Substitutions in a nanobody directed at a DUF2695 protein

A site that mixes exposed hydrophobic side chains with charged ones poses a chemical problem: a binder has to cover the greasy parts without burying a charge that has no partner. This site, on a DUF2695 domain-containing protein from Planctomycetota, combined aromatic residues from helices and a loop with glutamates and arginines. All structures and outcomes here were computed, with binding judged by scoring modelled interfaces and never measured.

The target sequence was: MSDPKADARAKLGLSADQFKSLRAFLDGSSFKIKPVCDHSHTRTEEWAGRMGLDMEALVDVLKSMGGACDCKVLAQVTPDKFGW

The starting nanobody was: QVQLQESGGGLVQAGGSLRLSCAASGRISAAILVGWFRQAPGTEREFVAAIGTYRGTTYYADSVKGRFTISIDKAKNTVYLQMNSLKPEDTAVYYCAADELTPDGNLEVYWGQGTQVTVSS

Co-folded model of the target and the binder:
């Protein structure tokens, strides 16, 4: 019997803590830089690079979940999709 | 945890240049962003510039675009702010800042002690 949230977690490939920190970084709250959508994954890629992750694989997965850019990752790739 | 120390502040005439340095005691790459904020008396601390430690992506406040350049030297564990075409309005204490991932998945900002920049007319 498949568990859609477990399948989503496996596809994402991040821990709950990693996902939380990605969202905090994208939200811009750490440096108080107001987020401006530039229709890219530039901020996601900076975060992924710092974490030593495969950024192409991560960006591809996020796109498949509705995260077409950094602002869409925040809006569409939400914790409830993973049971978090 | 990263400890940050600024240097390079001073007195300069309008139109002049200064270069600020921010030396980190730990690995600067432990932060995702490193940057500069400034605060003039009676105002809130405001963002100036930041640079990503992995890709070097830069971010600037509108008031400094075209005049200030942020850069990073990872081998020296140091971030620089080149300030050109300085104006009296740039007078402030400049603070280096870094974010760092906490064990519980949050980002926290660490601050230096500040360096005074004074631009005379």

Numbering is sequential along each chain and follows no antibody scheme. Substitutions were always in the nanobody, and each variant was compared with its parent, the best design up to that point.

The run began with asparagine 106 to alanine, in CDR3, where the asparagine only grazed target Lys20. Predicted affinity was unchanged, and the parent was kept. The alanine made no lasting contact, and neighbouring Gly105 lost its backbone hydrogen bond to target Ser21, so neither interaction seemed essential.

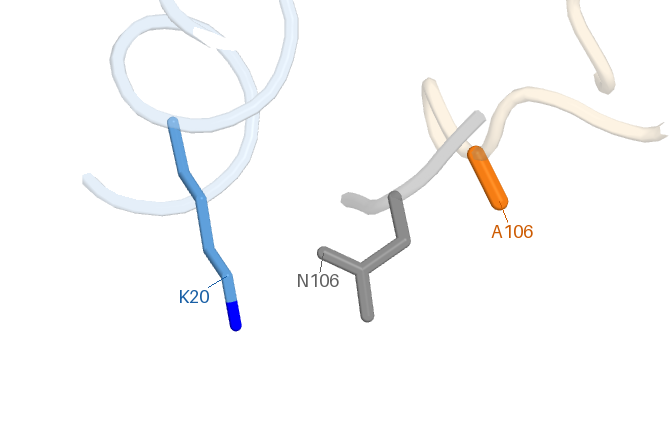
Asparagine 106 to alanine near target Lys20, with the old side chain in gray, the new one in orange and target residues in blue. Throughout, dashed lines are the polar contacts of just the one model drawn; the description keeps to bonds found in a majority of the models.

Serine 29 to leucine altered a CDR1 residue whose backbone hydrogen-bonded to target Arg50. The variant scored level with the parent and was set aside. Leucine kept the bond, as one might expect of a main-chain interaction, and added no packing.

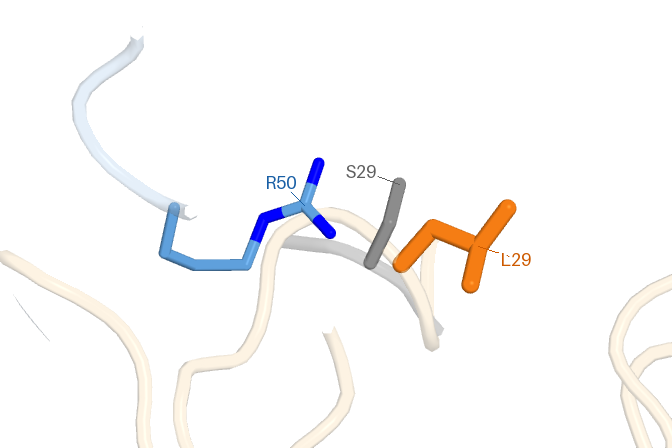
Serine 29 to leucine beside target Arg50.

In CDR2, glycine 56 to glutamate placed a charge at a position in marginal contact with target Glu46. It was neither a better nor a poorer predicted binder, and was dropped. The contact stayed marginal, suggesting that the two carboxylates could keep apart.

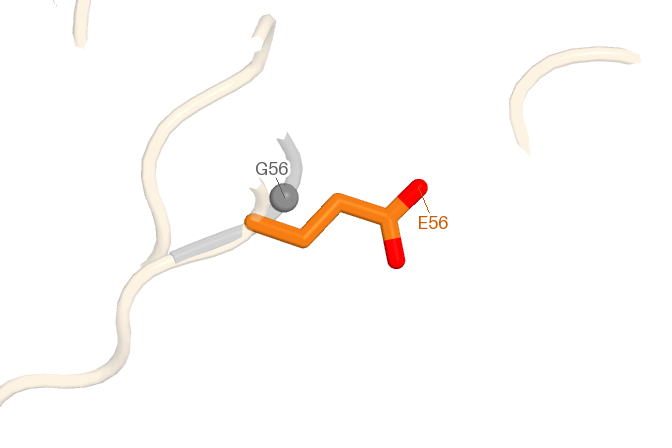
Glycine 56 to glutamate, with no target residue near enough to be drawn.

Leucine 101 to phenylalanine enlarged a CDR3 side chain that rested on target Met51. Predicted binding held steady, so leucine stayed. The ring retained Met51 and also reached target Ser21, but extra contact with a small polar residue apparently offered little.

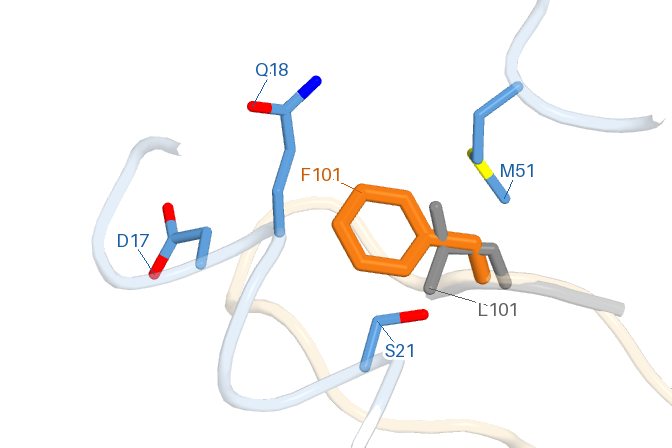
Leucine 101 to phenylalanine among target Asp17, Gln18, Ser21 and Met51.

Arginine 55 to lysine changed a CDR2 residue that lay against target Glu45 and Met55 and hydrogen-bonded through its backbone to Glu46. This variant was predicted to bind more tightly and became the parent. Lysine kept the backbone bond, traded packing on Met55 for packing on Glu46, and formed a salt bridge with Glu45. Better charge pairing in this setting may explain the gain, although arginine is chemically capable of such a bridge too.

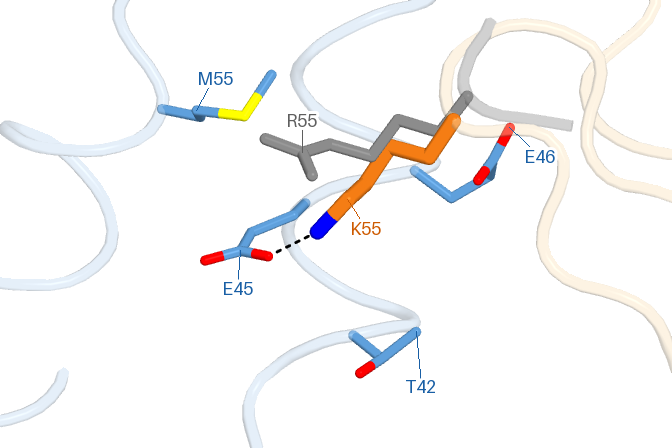
Arginine 55 to lysine with target Thr42, Glu45, Glu46 and Met55.

Glycine 35 to phenylalanine put a ring at the end of CDR1, where the glycine had been just within reach of target Phe31. Predicted affinity fell sharply, and the substitution was discarded. The complex could not be modelled with confidence, leaving no new contacts to interpret. Most likely the absence of a side chain had left room that Phe31 needed.

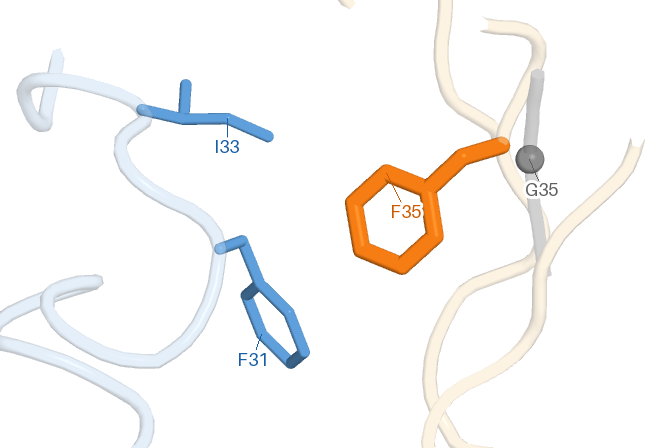
Glycine 35 to phenylalanine near target Phe31 and Ile33.

Aspartate 99 to leucine removed a CDR3 carboxylate that hydrogen-bonded to target Ser30 and lay against Phe31. The result was a better predicted binder, adopted as the parent. Leucine packed against target Phe25, Ser30 and Phe31. Elsewhere, nanobody Leu101 gained contact with target Trp47 and Arg50, and framework Phe37 with target Lys32, while nanobody Val109 lost Ser30. Burying a charge beside aromatic rings is costly, so a hydrocarbon probably suited this spot well enough to outweigh the lost hydrogen bond.

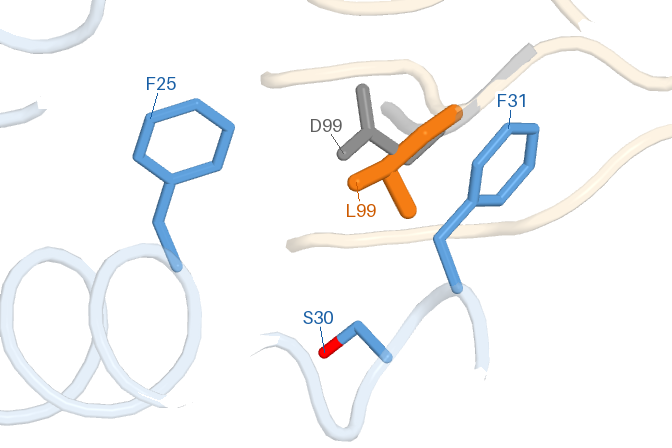
Aspartate 99 to leucine with target Phe25, Ser30 and Phe31.

One variant combined alanine 30 to valine, lysine 55 to arginine and threonine 57 to isoleucine. The alanine's backbone had bonded to target Arg50, the lysine had engaged Thr42, Glu45 and Glu46, and the threonine had rested on Thr42. The score could not separate it from the parent, which was retained. Valine and isoleucine preserved their predecessors' contacts, and arginine packed less extensively than lysine but this time formed the Glu45 salt bridge. That fitted the idea that the charge pair mattered more than which base supplied it, though the substitutions were not tested separately.

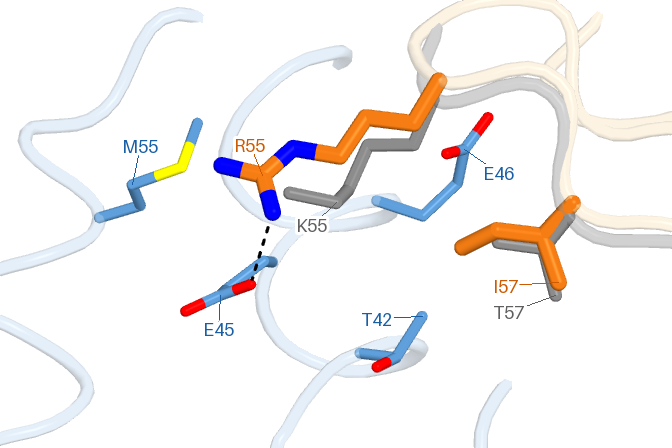
Lysine 55 to arginine and threonine 57 to isoleucine with target Thr42, Glu45, Glu46 and Met55.

Glycine 52 to serine, tyrosine 54 to phenylalanine and leucine 101 to glutamate also came together. The glycine had brushed target Glu46; the tyrosine had bonded to Glu46 through its backbone and covered Gly49 and Met55; the leucine had lain across Trp47, Arg50 and Met51. The combination was inferior by the score and was not kept. Serine pressed against Glu46, and the backbone bonds to that residue from nanobody positions 53 and 54 disappeared. The glutamate abandoned leucine's partners to hydrogen-bond with target Ser21. New hydrogen bonds from nanobody Thr57 and Asn106 evidently did not compensate. Crowding at 52, lost hydrophobic cover at 101, or both could have been responsible.

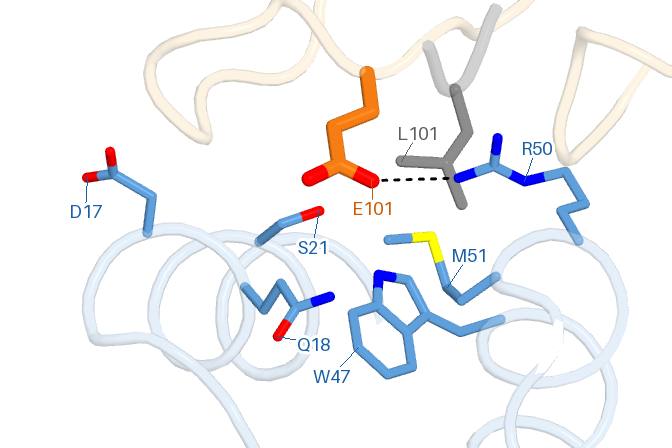
Leucine 101 to glutamate with target Ser21, Trp47, Arg50 and Met51.

Tyrosine 54 to phenylalanine was then made alone, removing the hydroxyl from the ring over target Gly49 and Met55. Predicted affinity was much the same, and the parent stood. Both the packing and the backbone bond to Glu46 survived. The hydroxyl thus seemed dispensable, which pointed to the other substitutions as the source of the preceding loss.

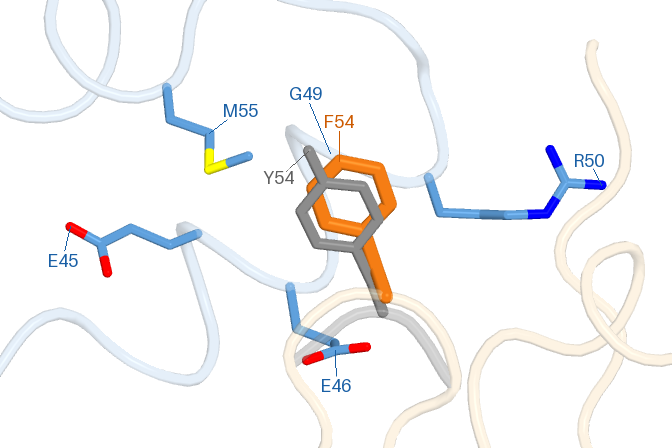
Tyrosine 54 to phenylalanine with target Glu46, Gly49 and Met55.

Another variant carried leucine 33 to threonine, tyrosine 54 to arginine and threonine 102 to serine. The leucine had contacted target Phe25 and Phe31, the tyrosine Glu46, Gly49 and Met55, and the threonine, only faintly, Met51. It was a comparable predicted binder and was not pursued. Thr33 kept only Phe31, Arg54 kept only Met55, and Ser102 remained peripheral. Nanobody Ile32 also lost target Trp47, and Thr53 its backbone bond to Glu46. The contacts did not explain why these losses went unpenalized.

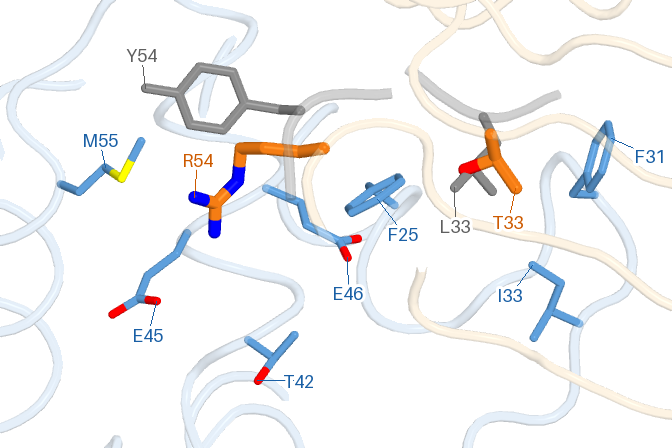
Tyrosine 54 to arginine and leucine 33 to threonine with target Phe25, Phe31, Glu46 and Met55.

Leucine 33 to tyrosine enlarged the CDR1 side chain lying against target Phe25 and Phe31. The variant was predicted to bind more weakly, so leucine remained. Tyrosine kept both rings, reached target Ile33 and hydrogen-bonded to Glu46, but nanobody Ile32 lost Trp47, and Thr53 and Tyr54 lost their backbone bonds to Glu46. Since similar losses had been tolerated with threonine here, the likelier cause was a bulky ring carrying a hydroxyl into tight quarters.

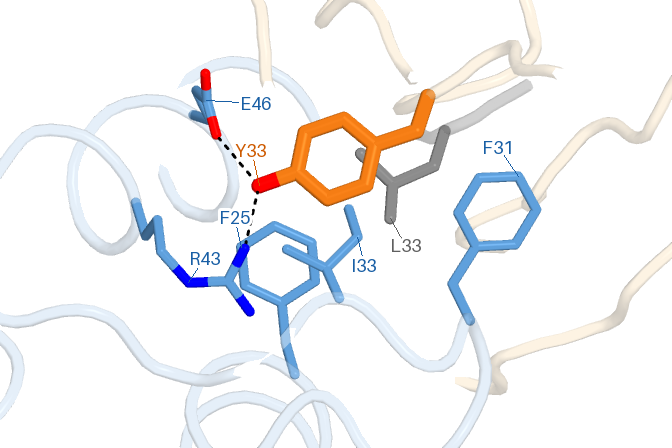
Leucine 33 to tyrosine with target Phe25, Phe31, Ile33, Arg43 and Glu46.

Alanine 50 to tryptophan replaced a small CDR2 residue in contact with target Phe31. Predicted affinity neither rose nor fell appreciably, and alanine was retained. The tryptophan packed against Phe31 and Ile33 and hydrogen-bonded to the Phe31 backbone, while framework Phe37 and Phe47 lost their respective holds on those target residues. It seemed largely to have taken over its neighbours' work.

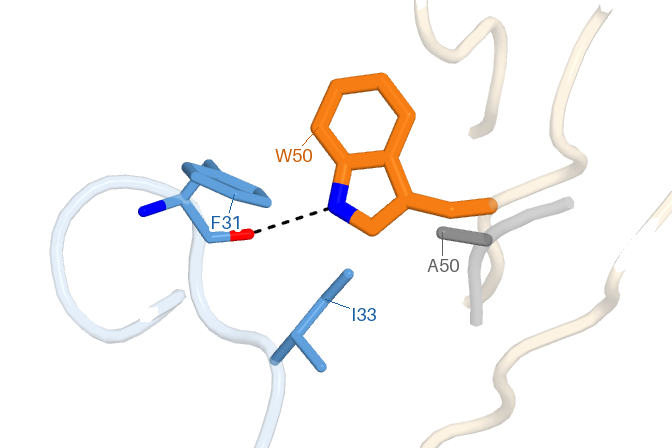
Alanine 50 to tryptophan beside target Phe31 and Ile33.

Glycine 35 to serine added a small polar group at the position bordering target Phe31. This gave a poorer predicted binder, which was rejected. Serine touched Phe31 directly, but nanobody Ala50 lost that ring, Phe37 lost target Lys32, and Leu107 lost target Ser30. Taken with the phenylalanine result, this suggested that even a small side chain disturbed the seating of the target loop.

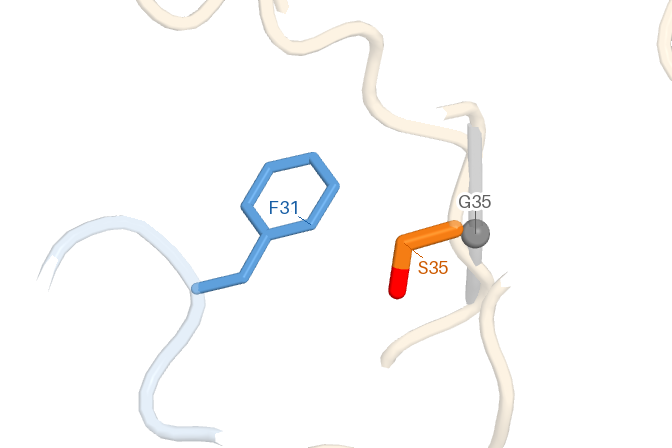
Glycine 35 to serine beside target Phe31.

Tyrosine 59 to leucine shortened a CDR2 residue that leaned on target Ile33 and Arg43. The variant was equivalent by the score and was left behind. Leucine scarcely reached either partner, and the contacts of nanobody Phe37 with Lys32 and Ala50 with Phe31 lapsed, while Gly56 gained a backbone bond to target Glu46. The ring's packing appeared to be expendable.

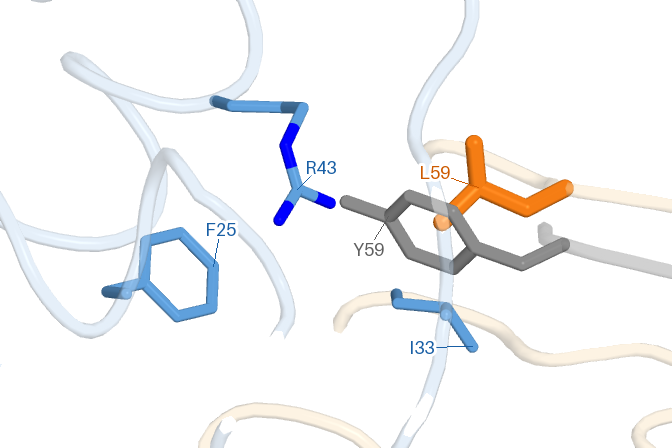
Tyrosine 59 to leucine with target Phe25, Ile33 and Arg43.

Isoleucine 28 to threonine, serine 29 to aspartate and tyrosine 54 to leucine were introduced together. The isoleucine had no persistent target contact, the serine's backbone bonded to target Arg50, and the tyrosine bonded to Glu46 while covering Gly49 and Met55. Predicted affinity rose, and all three passed into the new parent. Thr28 remained clear of the target and Asp29 kept the backbone bond. Leu54 kept its own bond and packed against Glu46 and Gly49, letting go of Met55. A closer fit to the helix or a favorable charge near Arg50 might have helped, but no salt bridge from Asp29 appeared, and no single substitution could be credited.

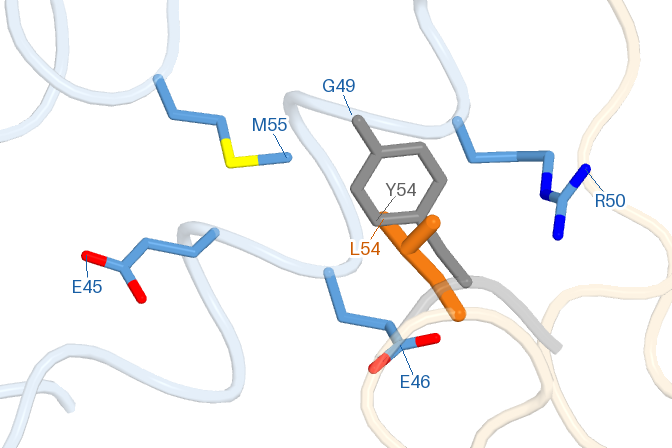
Tyrosine 54 to leucine with target Glu46, Gly49, Arg50 and Met55.

Tyrosine 59 to glutamine was combined with alanine 98 to tryptophan and glycine 105 to serine. The tyrosine had rested on target Ile33 and Arg43, the alanine had skimmed Phe31, and the glycine had made a backbone bond to Ser21. Predicted binding matched that of the parent, which stayed in place. Glutamine hydrogen-bonded to Arg43 and the backbone of target Lys34, tryptophan hardly met Phe31, and serine kept its bond while adding contact with Gln18 and Met51. Framework Phe37 and Phe47 both lost target Lys32, so gains and losses may have cancelled.

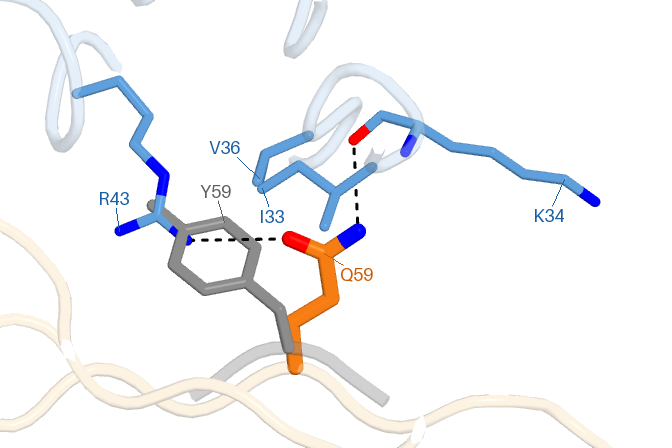
Tyrosine 59 to glutamine with target Ile33, Lys34, Val36 and Arg43.

Alanine 31 to isoleucine enlarged a CDR1 residue at the fringe of target Arg50. There was no clear shift in predicted affinity, and the substitution was not carried forward. Isoleucine was no more engaged than alanine, suggesting that this side chain lay largely outside the interface.

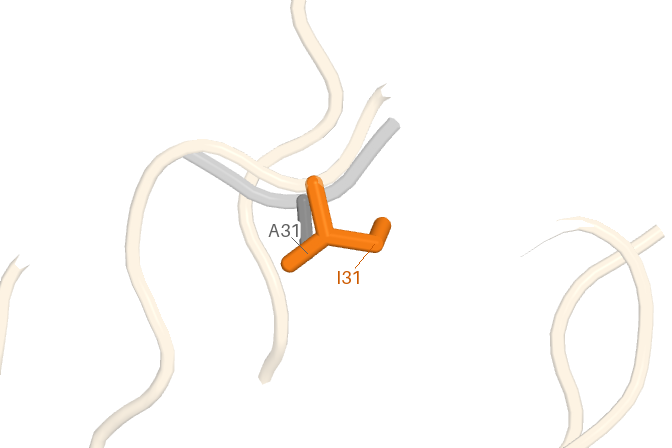
Alanine 31 to isoleucine, with no target residue close enough to be shown.

Aspartate 29 to asparagine removed the charge from the residue whose backbone bonded to target Arg50. The two designs were about equal by the score, and aspartate stayed. The bond persisted, as it had with serine and leucine, which argued against the negative charge having driven the earlier gain.

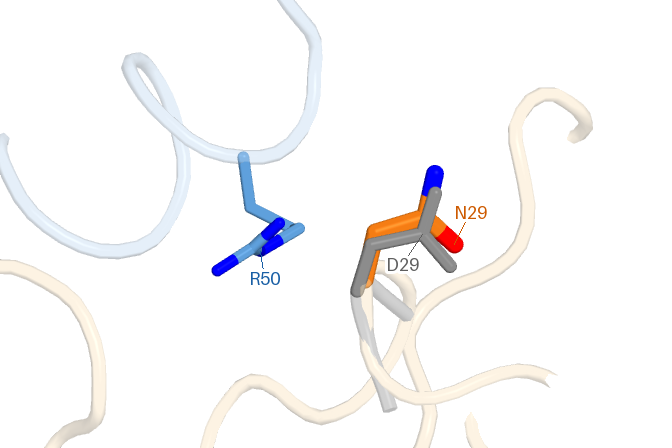
Aspartate 29 to asparagine beside target Arg50.

The best design overall carried isoleucine 28 to threonine, serine 29 to aspartate, tyrosine 54 to leucine, arginine 55 to lysine and aspartate 99 to leucine. It was predicted to bind far more tightly than the starting nanobody, and its interface was modelled with confidence.

Its sequence was: QVQLQESGGGLVQAGGSLRLSCAASGRTDAAILVGWFRQAPGTEREFVAAIGTLKGTTYYADSVKGRFTISIDKAKNTVYLQMNSLKPEDTAVYYCAALELTPDGNLEVYWGQGTQVTVSS

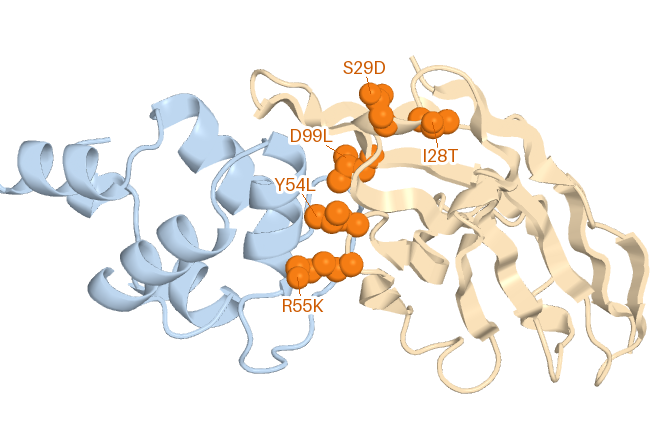
The final complex, with the target in pale blue, the nanobody in pale orange and side chains that differ from the start as orange spheres.

Above all, the predictions favored a hydrophobic surround for target Phe25 and Phe31, supplied by nanobody Ile32, Leu33, Phe37, Ala50, Ala97, Leu99, Leu107 and Val109, with leucine preferred to aspartate at 99 and glycine at 35 apparently leaving the necessary space. Nanobody Ile32 and Leu101 extended that cover across target Trp47 and Arg50, and Phe47 met target Lys32 and Ile33. On the polar side, the models favored a basic residue at 55 paired with target Glu45, alongside backbone hydrogen bonds from positions 53 to 55 to Glu46 and from 29 to Arg50. Position 29 accepted varied side chains, and 54 accepted leucine or an aromatic ring. The predictions argued against adding a side chain at 35, placing tyrosine at 33, or combining serine at 52 with glutamate at 101, and extra bulk at the rim generally brought no predicted benefit.